# Fitting an antibody to ribosomal protein cS23

Small ribosomal subunit protein cS23 from Euglena myxocylindracea poses a problem of mixed chemistry. Its largely helical site sets tryptophans and aliphatic side chains among charged and polar groups, so an antibody Fv must cover greasy surface without leaving those groups buried and unpaired.

Target sequence: MQKFVWKVVCLENKIAICLDQQLADKTSPVTEYFFWPQSDAWDELNKLLESKPWITLSNRIFVLNILTDLINYWDEKKSFDQSDWPLLKEKFPDVVFIYIK

Starting Fv: VH: EVQLVQSGAEVKKPGESLKISCKGSGYKLTLQHIGWVRQMPGKGLEWMGIIHLHSSGTRYSPSFQGQVTISADKSITTAYLQWSSLKASDTAMYYCARPSYYVHYGPFDLWGQGTLVTVSS VL: DIVMTQTPLSSPVTLGQPASISCRSSQSLSEDDDLVLLSWLQQRPGQPPRLLIYEASKRDSGVPDRFSGSGAGTDFTLKISRVEAEDVGVYYCMQSLHYPHTFGGGTKVEIK

Computed backbone of the complex, before any changes:
Amino acid sequence: MQKFVWKVVCLENKIAICLDQQLADKTSPVTEYFFWPQSDAWDELNKLLESKPWITLSNRIFVLNILTDLINYWDEKKSFDQSDWPLLKEKFPDVVFIYIK
Amino acid sequence: EVQLVQSGAEVKKPGESLKISCKGSGYKLTLQHIGWVRQMPGKGLEWMGIIHLHSSGTRYSPSFQGQVTISADKSITTAYLQWSSLKASDTAMYYCARPSYYVHYGPFDLWGQGTLVTVSS
Amino acid sequence: DIVMTQTPLSSPVTLGQPASISCRSSQSLSEDDDLVLLSWLQQRPGQPPRLLIYEASKRDSGVPDRFSGSGAGTDFTLKISRVEAEDVGVYYCMQSLHYPHTFGGGTKVEIK
Repeated sequence: MQKFVWKVVCLENKIAICLDQQLADKTSPVTEYFFWPQSDAWDELNKLLESKPWITLSNRIFVLNILTDLINYWDEKKSFDQSDWPLLKEKFPDVVFIYIK
Repeated sequence: EVQLVQSGAEVKKPGESLKISCKGSGYKLTLQHIGWVRQMPGKGLEWMGIIHLHSSGTRYSPSFQGQVTISADKSITTAYLQWSSLKASDTAMYYCARPSYYVHYGPFDLWGQGTLVTVSS
Repeated sequence: DIVMTQTPLSSPVTLGQPASISCRSSQSLSEDDDLVLLSWLQQRPGQPPRLLIYEASKRDSGVPDRFSGSGAGTDFTLKISRVEAEDVGVYYCMQSLHYPHTFGGGTKVEIK
């Protein structure tokens, strides 16, 4: 199974999202960053992942399900503040959150 | 809990227009796909098409392409099925359903209650 | 379009006896990662369809363990180990791998 990790930069009133591939003790970029909600990051990332035939259908579904849950949760909260960190780690253990004040 | 709630039964005449709805309640469906399924009286299920609520991207079965319009209003988490000119042969039960993986590949794990459309002279 | 062929069209069964429903696809539904996008639906009289089985063999939440699915490639089977009165209805297979998604023609299960 290929291993992928979402990276999310938590910003004021938005998040920036990219996918990396996990390679041993480091990651390699699969996508550039896309913003939510000011841009449609979900649609852009879905299209981009479909264009990469080396990503299996099973892995594509897996990572998109996580992305969907993440974005739905952001849409409920409208921000990911530093005080949310414990809950974010619990809800999304496979997502790397990058906190920029 | 999570539900898909469809608009009520319709009795129409040939040539009339109709727009029926499927609204998600109890959760946000912004990133969901909603599919439409027809069941003619005494017949099986027919996949009509699917829409991604957020982008309004749609796909139709070839049998329904140009026969109906699938649309959405993401602000109220609602998908629509629309005819510009109904025919008697459009008499059927119409279901909406969602794929459980949030993407179109998912099994339909949630179904609306159905909207009966009757088209007769 | 992928054609989904179900047999039998009707399956009258004695209460407590097993039932077996076959679904065959005109193309393989298997990907190279073992994901099989084949599901089974139950439609009781007067009700909307209900998901029973997904990924060929996985039961949806709340589905009794007397329902089981199997198969790969083009050949799939739904089994009911001991038919109960509440199992009366029409059963459909559905593939969601390729557009347009397609249903089998349905198999009516009834008590004789």

Every structure and binding effect here comes from computation, with nothing measured. Antibody residues are marked heavy or light, and numbering is sequential along each chain. Each mutant is compared with the parent, the best design so far, and its mutations carry forward only if it becomes the new parent.

## Heavy loops around the tryptophans

Heavy L31 in CDR-H1 contacts target W36, W42, T68 and I71, while heavy S55 in CDR-H2 grazes target D40 and D43. What does heavy L31F/S55N do?

The modelled interaction gets much stronger, and this mutant becomes the parent. The phenylalanine keeps leucine's contacts and adds target N72, while the asparagine hydrogen-bonds to target D43. Fuller packing and the new bond may both contribute.

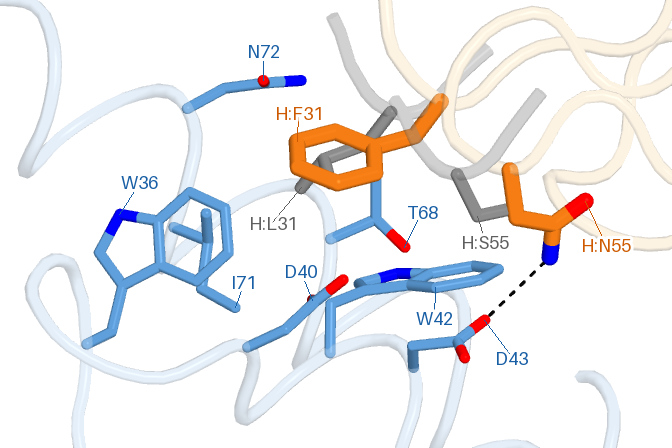
Heavy L31F/S55N near target W36, W42, D43 and N72, with old side chains gray, new ones orange and target residues blue. Dashes in these pictures mark polar contacts in a single prediction; the description keeps to bonds found in a majority of the models.

Neither heavy K28 in CDR-H1 nor heavy G57 in CDR-H2 steadily touches the target. How does heavy K28N/G57T fare?

It is predicted to weaken binding. Heavy N28 hydrogen-bonds to target N72, the threonine finds no partner, and heavy H54 trades packing against target D40 for W42. Replacing a flexible glycine may disturb CDR-H2.

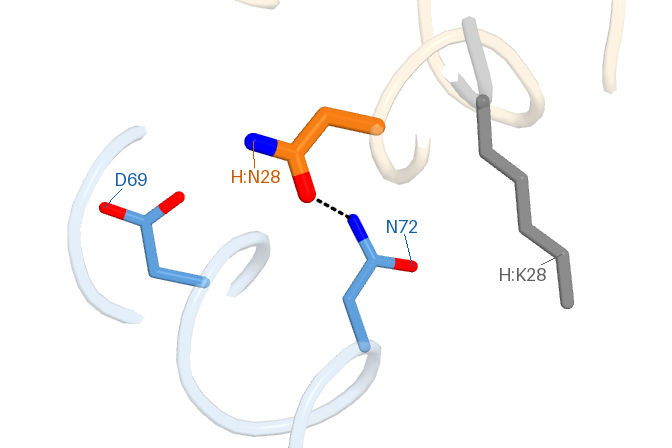
Heavy K28N near target D69 and N72, with the parent overlaid on the new pose.

Heavy H52 in CDR-H2 rests on target W42, whereas heavy K28 and heavy H104 in CDR-H3 lack steady contacts. What follows from heavy K28N/H52L/H104G?

This mutant outperforms the parent in silico and replaces it. The leucine stays on target W42, the asparagine brushes target N72, and heavy Y102 and V103 gain target L64 and R60, respectively. Glycine makes no contact but may let CDR-H3 settle, though no single mutation can be credited.

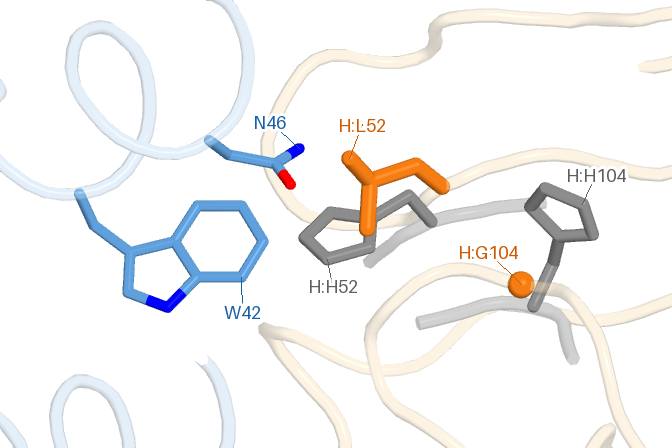
Heavy H52L/H104G with target W42 and N46.

## CDR-H3 and the helical face

Heavy Y102 lies against target L64, N65 and T68, and heavy V103 against target R60, I61 and L64. What happens with heavy Y102Q/V103Y?

Predicted binding weakens sharply. The glutamine hydrogen-bonds to target T68 and the new tyrosine to target N46 and E50, but heavy N55 loses its bond to target D43. Moving bulk along CDR-H3 may unseat CDR-H2.

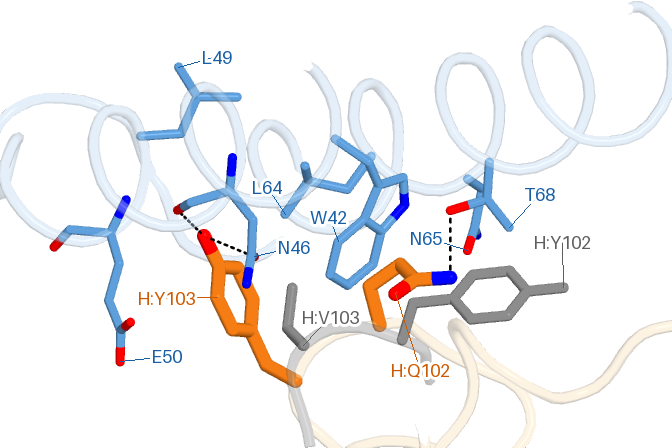
Heavy Y102Q/V103Y among target N46, E50, L64, N65 and T68.

What about heavy Q32R/L52H/Y105H, where the CDR-H1 glutamine has no steady partner, the leucine meets target W42 and the CDR-H3 tyrosine meets target L57?

The modelled interaction is about unchanged, so the parent stays. Both histidines retain those contacts and the arginine remains unengaged, suggesting some tolerance at these positions.

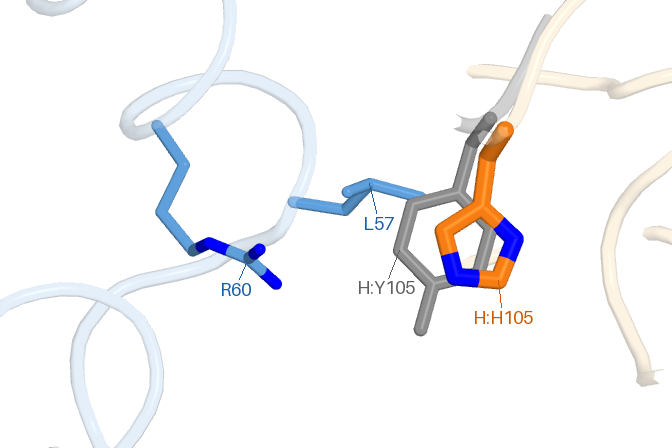
Heavy Y105H beside target L57 and R60.

Light D33 in CDR-L1 hydrogen-bonds to target T56 and S58, and heavy Y105 touches target L57. How does heavy Y105E with light D33P compare?

It comes out level in silico. The glutamate keeps target L57 and forms a salt bridge with target R60, while the proline loses the aspartate's contacts. Gain and loss may cancel.

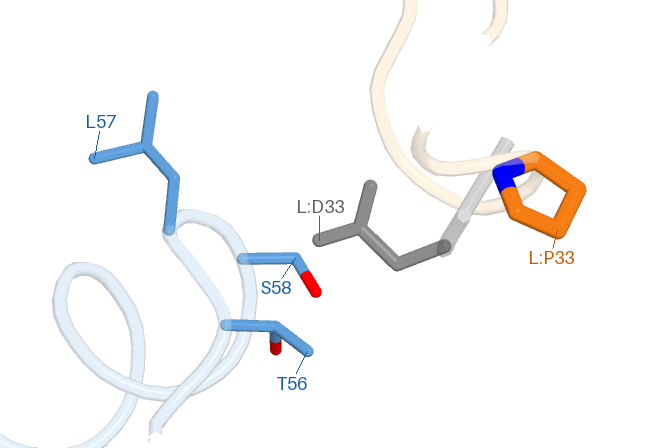
Light D33P beside target T56, L57 and S58.

## The aromatic patch and the leucine edge

Heavy F31 spans target W36, W42, T68, I71 and N72, and heavy L52 also meets target W42. What if heavy F31L/L52F swaps their side chains?

Little change in binding is predicted. The pose shifts: heavy L31 lacks the contact with target W36, heavy T30 picks it up, and heavy F52 sits on target W42. This rearrangement may compensate for the smaller side chain in CDR-H1.

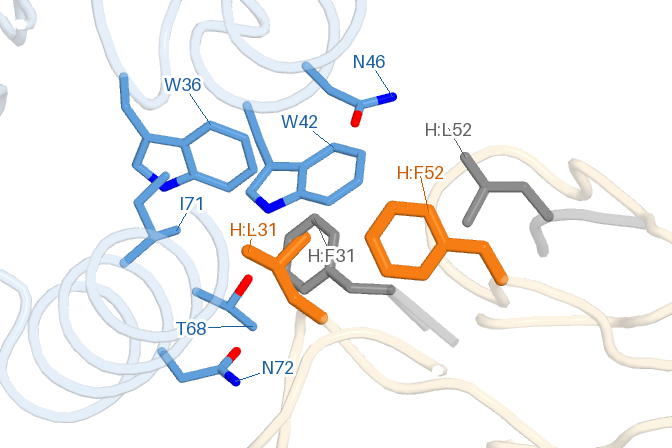
Heavy F31L/L52F with target W36, W42, T68 and N72.

Heavy F31 covers both target tryptophans, heavy Y105 touches target L57, and light D33 bonds to target T56 and S58. What comes of heavy F31Y/Y105R with light D33P?

The combination is expected to hurt. The new tyrosine loses target W36 and N72, the arginine approaches the like charge of target R60, and the proline disengages. Poorer packing and repulsion are both plausible causes.

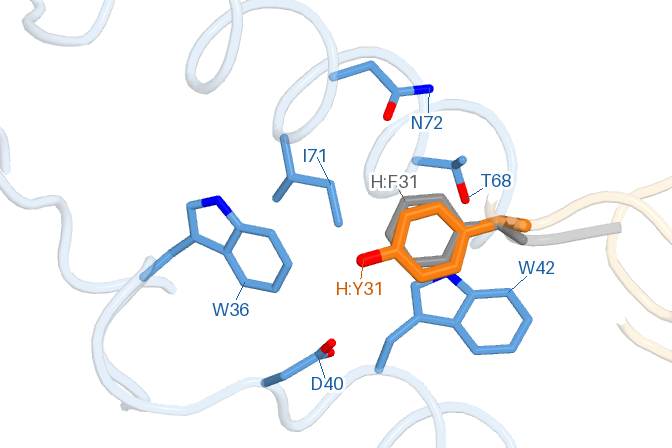
Heavy F31Y among target W36, W42, T68 and I71.

Within CDR-H3, heavy Y105 leans on target L57 and heavy F108 has no steady target contact. What is the effect of heavy Y105L/F108Y?

The pair is predicted to strengthen binding, giving a new parent. The leucine keeps target L57, heavy Y108 stays off the target, and heavy N28 gains a hydrogen bond to target N72. An aliphatic partner may suit target L57, but an indirect effect of heavy Y108 is also possible.

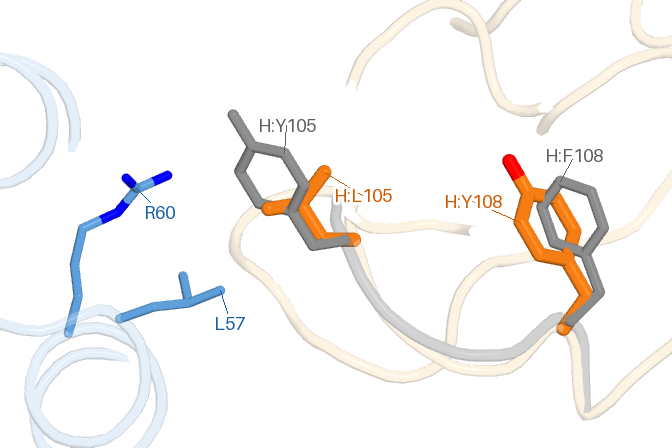
Heavy Y105L/F108Y with target L57 and R60.

With heavy F31 on the tryptophan patch and heavy N55 bonded to target D43, how does heavy F31V/N55H perform?

It underperforms badly in silico. The histidine still bonds to target D43, but the valine misses target W36 and I71, and a salt bridge from heavy R59 to target E50 disappears. Valine is probably too short to span the patch, although the histidine may share responsibility.

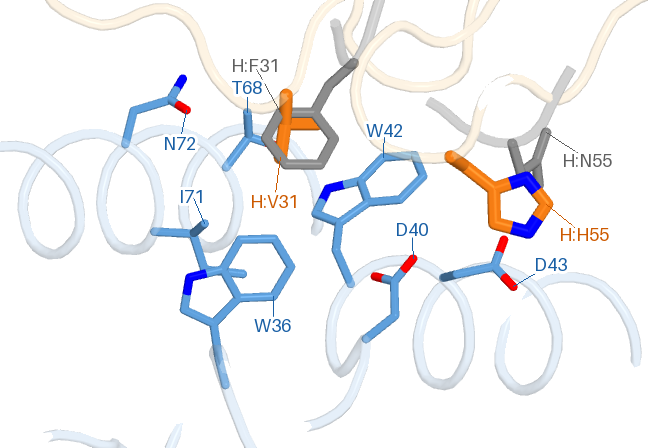
Heavy F31V/N55H near target W36, W42, D43 and I71.

## The central helix and its flanks

Heavy Y101 in CDR-H3 contacts target I61, and light L35 in CDR-L1 contacts target L57. What does heavy Y101L with light L35I do?

Predicted binding holds steady, and the parent is kept. Both contacts survive, and the isoleucine also reaches target I61. Nonpolar contact here seems possible without a ring.

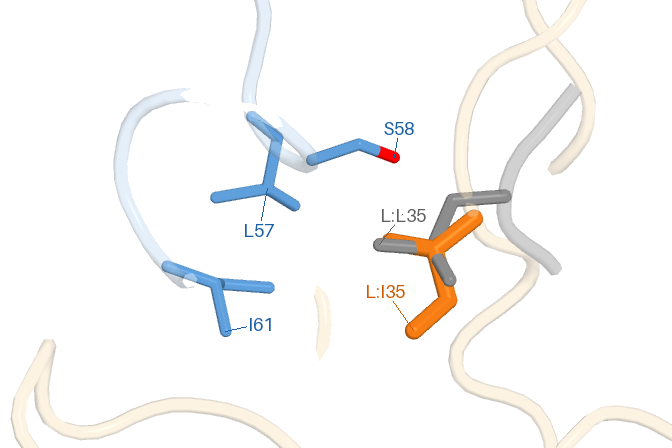
Light L35I beside target L57, S58 and I61.

Heavy Y27 in CDR-H1 has no steady partner, heavy F31 covers the tryptophans, and heavy Y102 meets target L64, N65 and T68. Where does heavy Y27H/F31I/Y102H lead?

The modelled interaction gets weaker. The isoleucine keeps most of the patch, but heavy H102 loses target L64, and the CDR-H2 links to target D43 and E50 break. The smaller side chains may seat the loops differently.

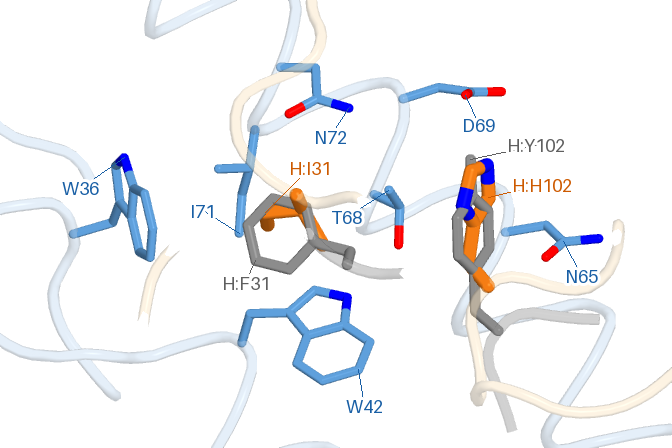
Heavy F31I/Y102H among target W36, W42, N65 and T68.

Heavy Y27 is unengaged, heavy Y101 touches target I61, and light D33 contacts target T56, L57 and S58. What results from heavy Y27Q/Y101I with light D33Q?

Binding is predicted to weaken. The isoleucine retains target I61, but light Q33 only skims target L57, and light L35 lets go of that residue. A looser edge may contribute, though the cause is not isolated.

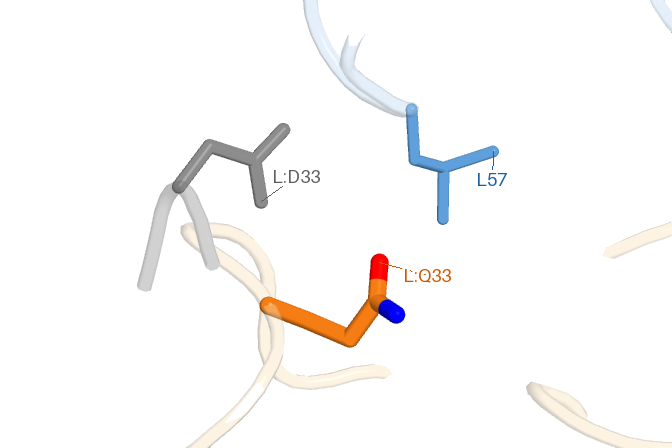
Light D33Q near target L57, with the parent overlaid on the new pose.

What if heavy Y101I/Y102M replaces both tyrosines, the first on target I61 and the second on target L64, N65 and T68?

This is expected to hurt considerably. The isoleucine again holds target I61, but the methionine exchanges target L64 and N65 for W42, and heavy F31 loses target W36. The ring of heavy Y102 may brace the surrounding interface.

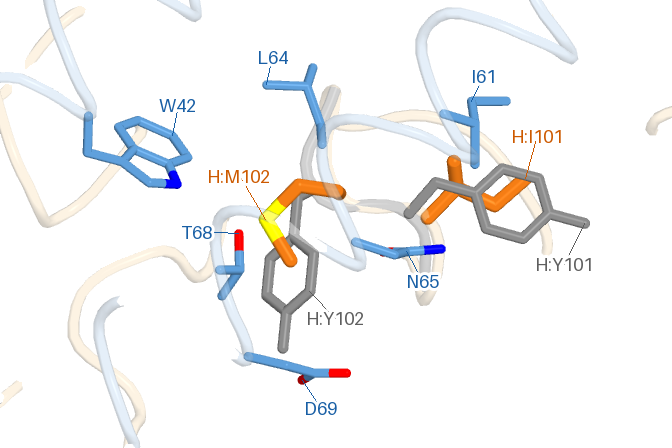
Heavy Y101I/Y102M with target W42, I61, L64 and T68.

## The polar rims

Heavy H54 in CDR-H2 nestles against target W36 and W42 and hydrogen-bonds to target D40, while heavy Y27 lacks a partner. How does heavy Y27N/H54Y fare?

The modelled interaction becomes far weaker. Heavy Y54 still bonds to target D40 but leaves target W36 for D43, and heavy N55 and R59 lose their polar links. The larger ring may crowd this corner.

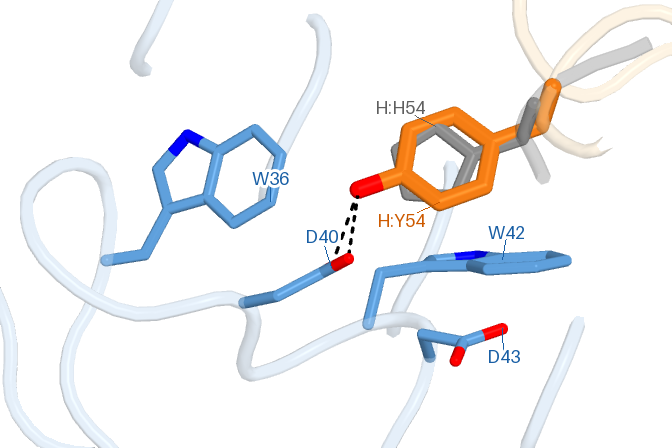
Heavy H54Y among target W36, D40, W42 and D43.

Heavy N28 hydrogen-bonds to target N72, and light D33 to target L57 and S58. What happens under heavy N28E with light D33Q?

The mutant roughly matches the parent in silico. Those bonds vanish, but light D32 and D34 form their own to target S58, so neighbours apparently can stand in for light D33.

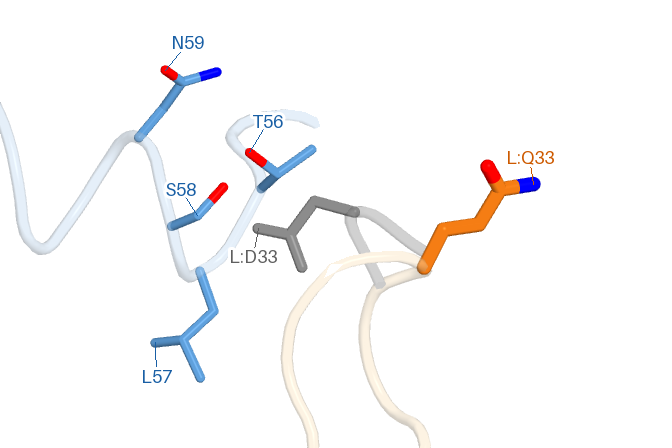
Light D33Q near target T56, L57, S58 and N59.

Heavy V103 sits against target R60 and I61, and light D33 against target T56 and S58. How does heavy V103T with light D33P compare?

It underperforms in silico. Threonine keeps valine's contacts, light D32 bonds to target S58 as the proline disengages, and heavy N28 loses its bond to target N72. A hydroxyl in a largely nonpolar contact may be costly.

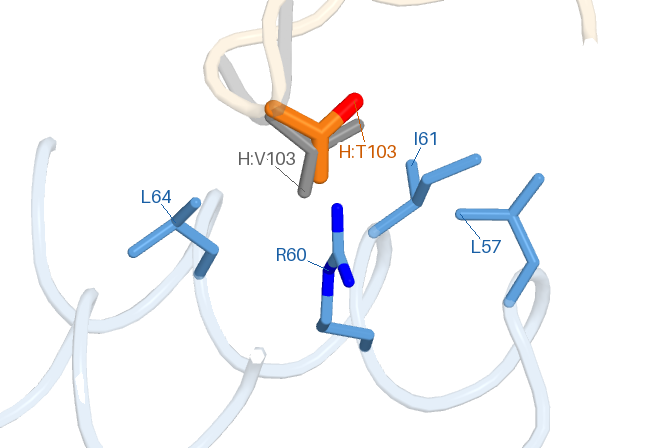
Heavy V103T among target L57, R60, I61 and L64.

Heavy H54 touches target W36, D40 and W42, and heavy Y101 touches target I61. What does heavy H54D/Y101W bring?

It is predicted to weaken binding greatly. No reliable pose emerges, so contacts cannot explain the result. Repulsion from target D40 and the bulk of tryptophan are only possibilities.

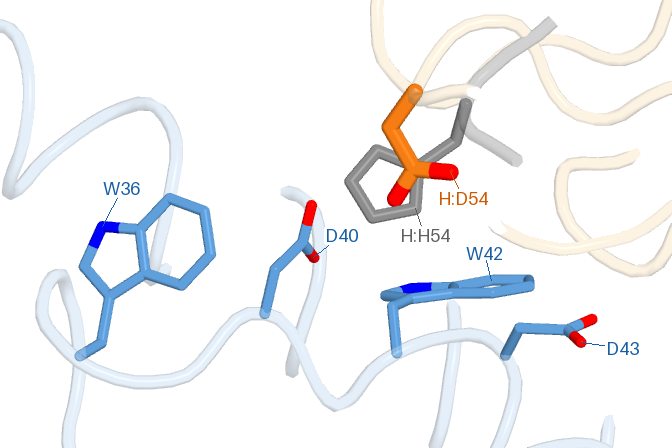
Heavy H54D with target W36, D40, W42 and D43.

## The whole interface

The best design carries heavy K28N/L31F/H52L/S55N/H104G/Y105L/F108Y and an unchanged light chain. It far outperforms the start in silico, with a confidently predicted interface.

Final Fv: VH: EVQLVQSGAEVKKPGESLKISCKGSGYNLTFQHIGWVRQMPGKGLEWMGIILLHNSGTRYSPSFQGQVTISADKSITTAYLQWSSLKASDTAMYYCARPSYYVGLGPYDLWGQGTLVTVSS VL: DIVMTQTPLSSPVTLGQPASISCRSSQSLSEDDDLVLLSWLQQRPGQPPRLLIYEASKRDSGVPDRFSGSGAGTDFTLKISRVEAEDVGVYYCMQSLHYPHTFGGGTKVEIK

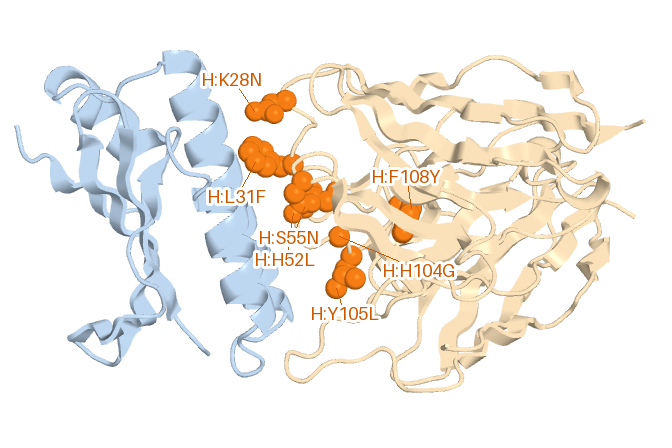
The final complex, with the target pale blue, the antibody pale orange and side chains that differ from the start as orange spheres.

Around target W36 and W42, the predictions favor phenylalanine at heavy 31 and a compact histidine at heavy 54, with more freedom at heavy 52. Polar partners border this patch: heavy N55 for target D43, heavy R59 for target E50 and, less critically, heavy N28 for target N72.

Along the helix, they favor tyrosine at heavy 102, a small nonpolar valine at heavy 103, and hydrophobic cover for target L57 and I61 from heavy 101, heavy 105 and light 35. A CDR-L1 aspartate suits target S58, though its exact position can vary.

The predictions argue against valine or tyrosine at heavy 31, bulk or negative charge at heavy 54, bulk or polarity at heavy 103, and positive charge near target R60. These remain inferences, because every mutant combines mutations. Throughout, a new hydrogen bond has to be weighed against the contacts lost elsewhere.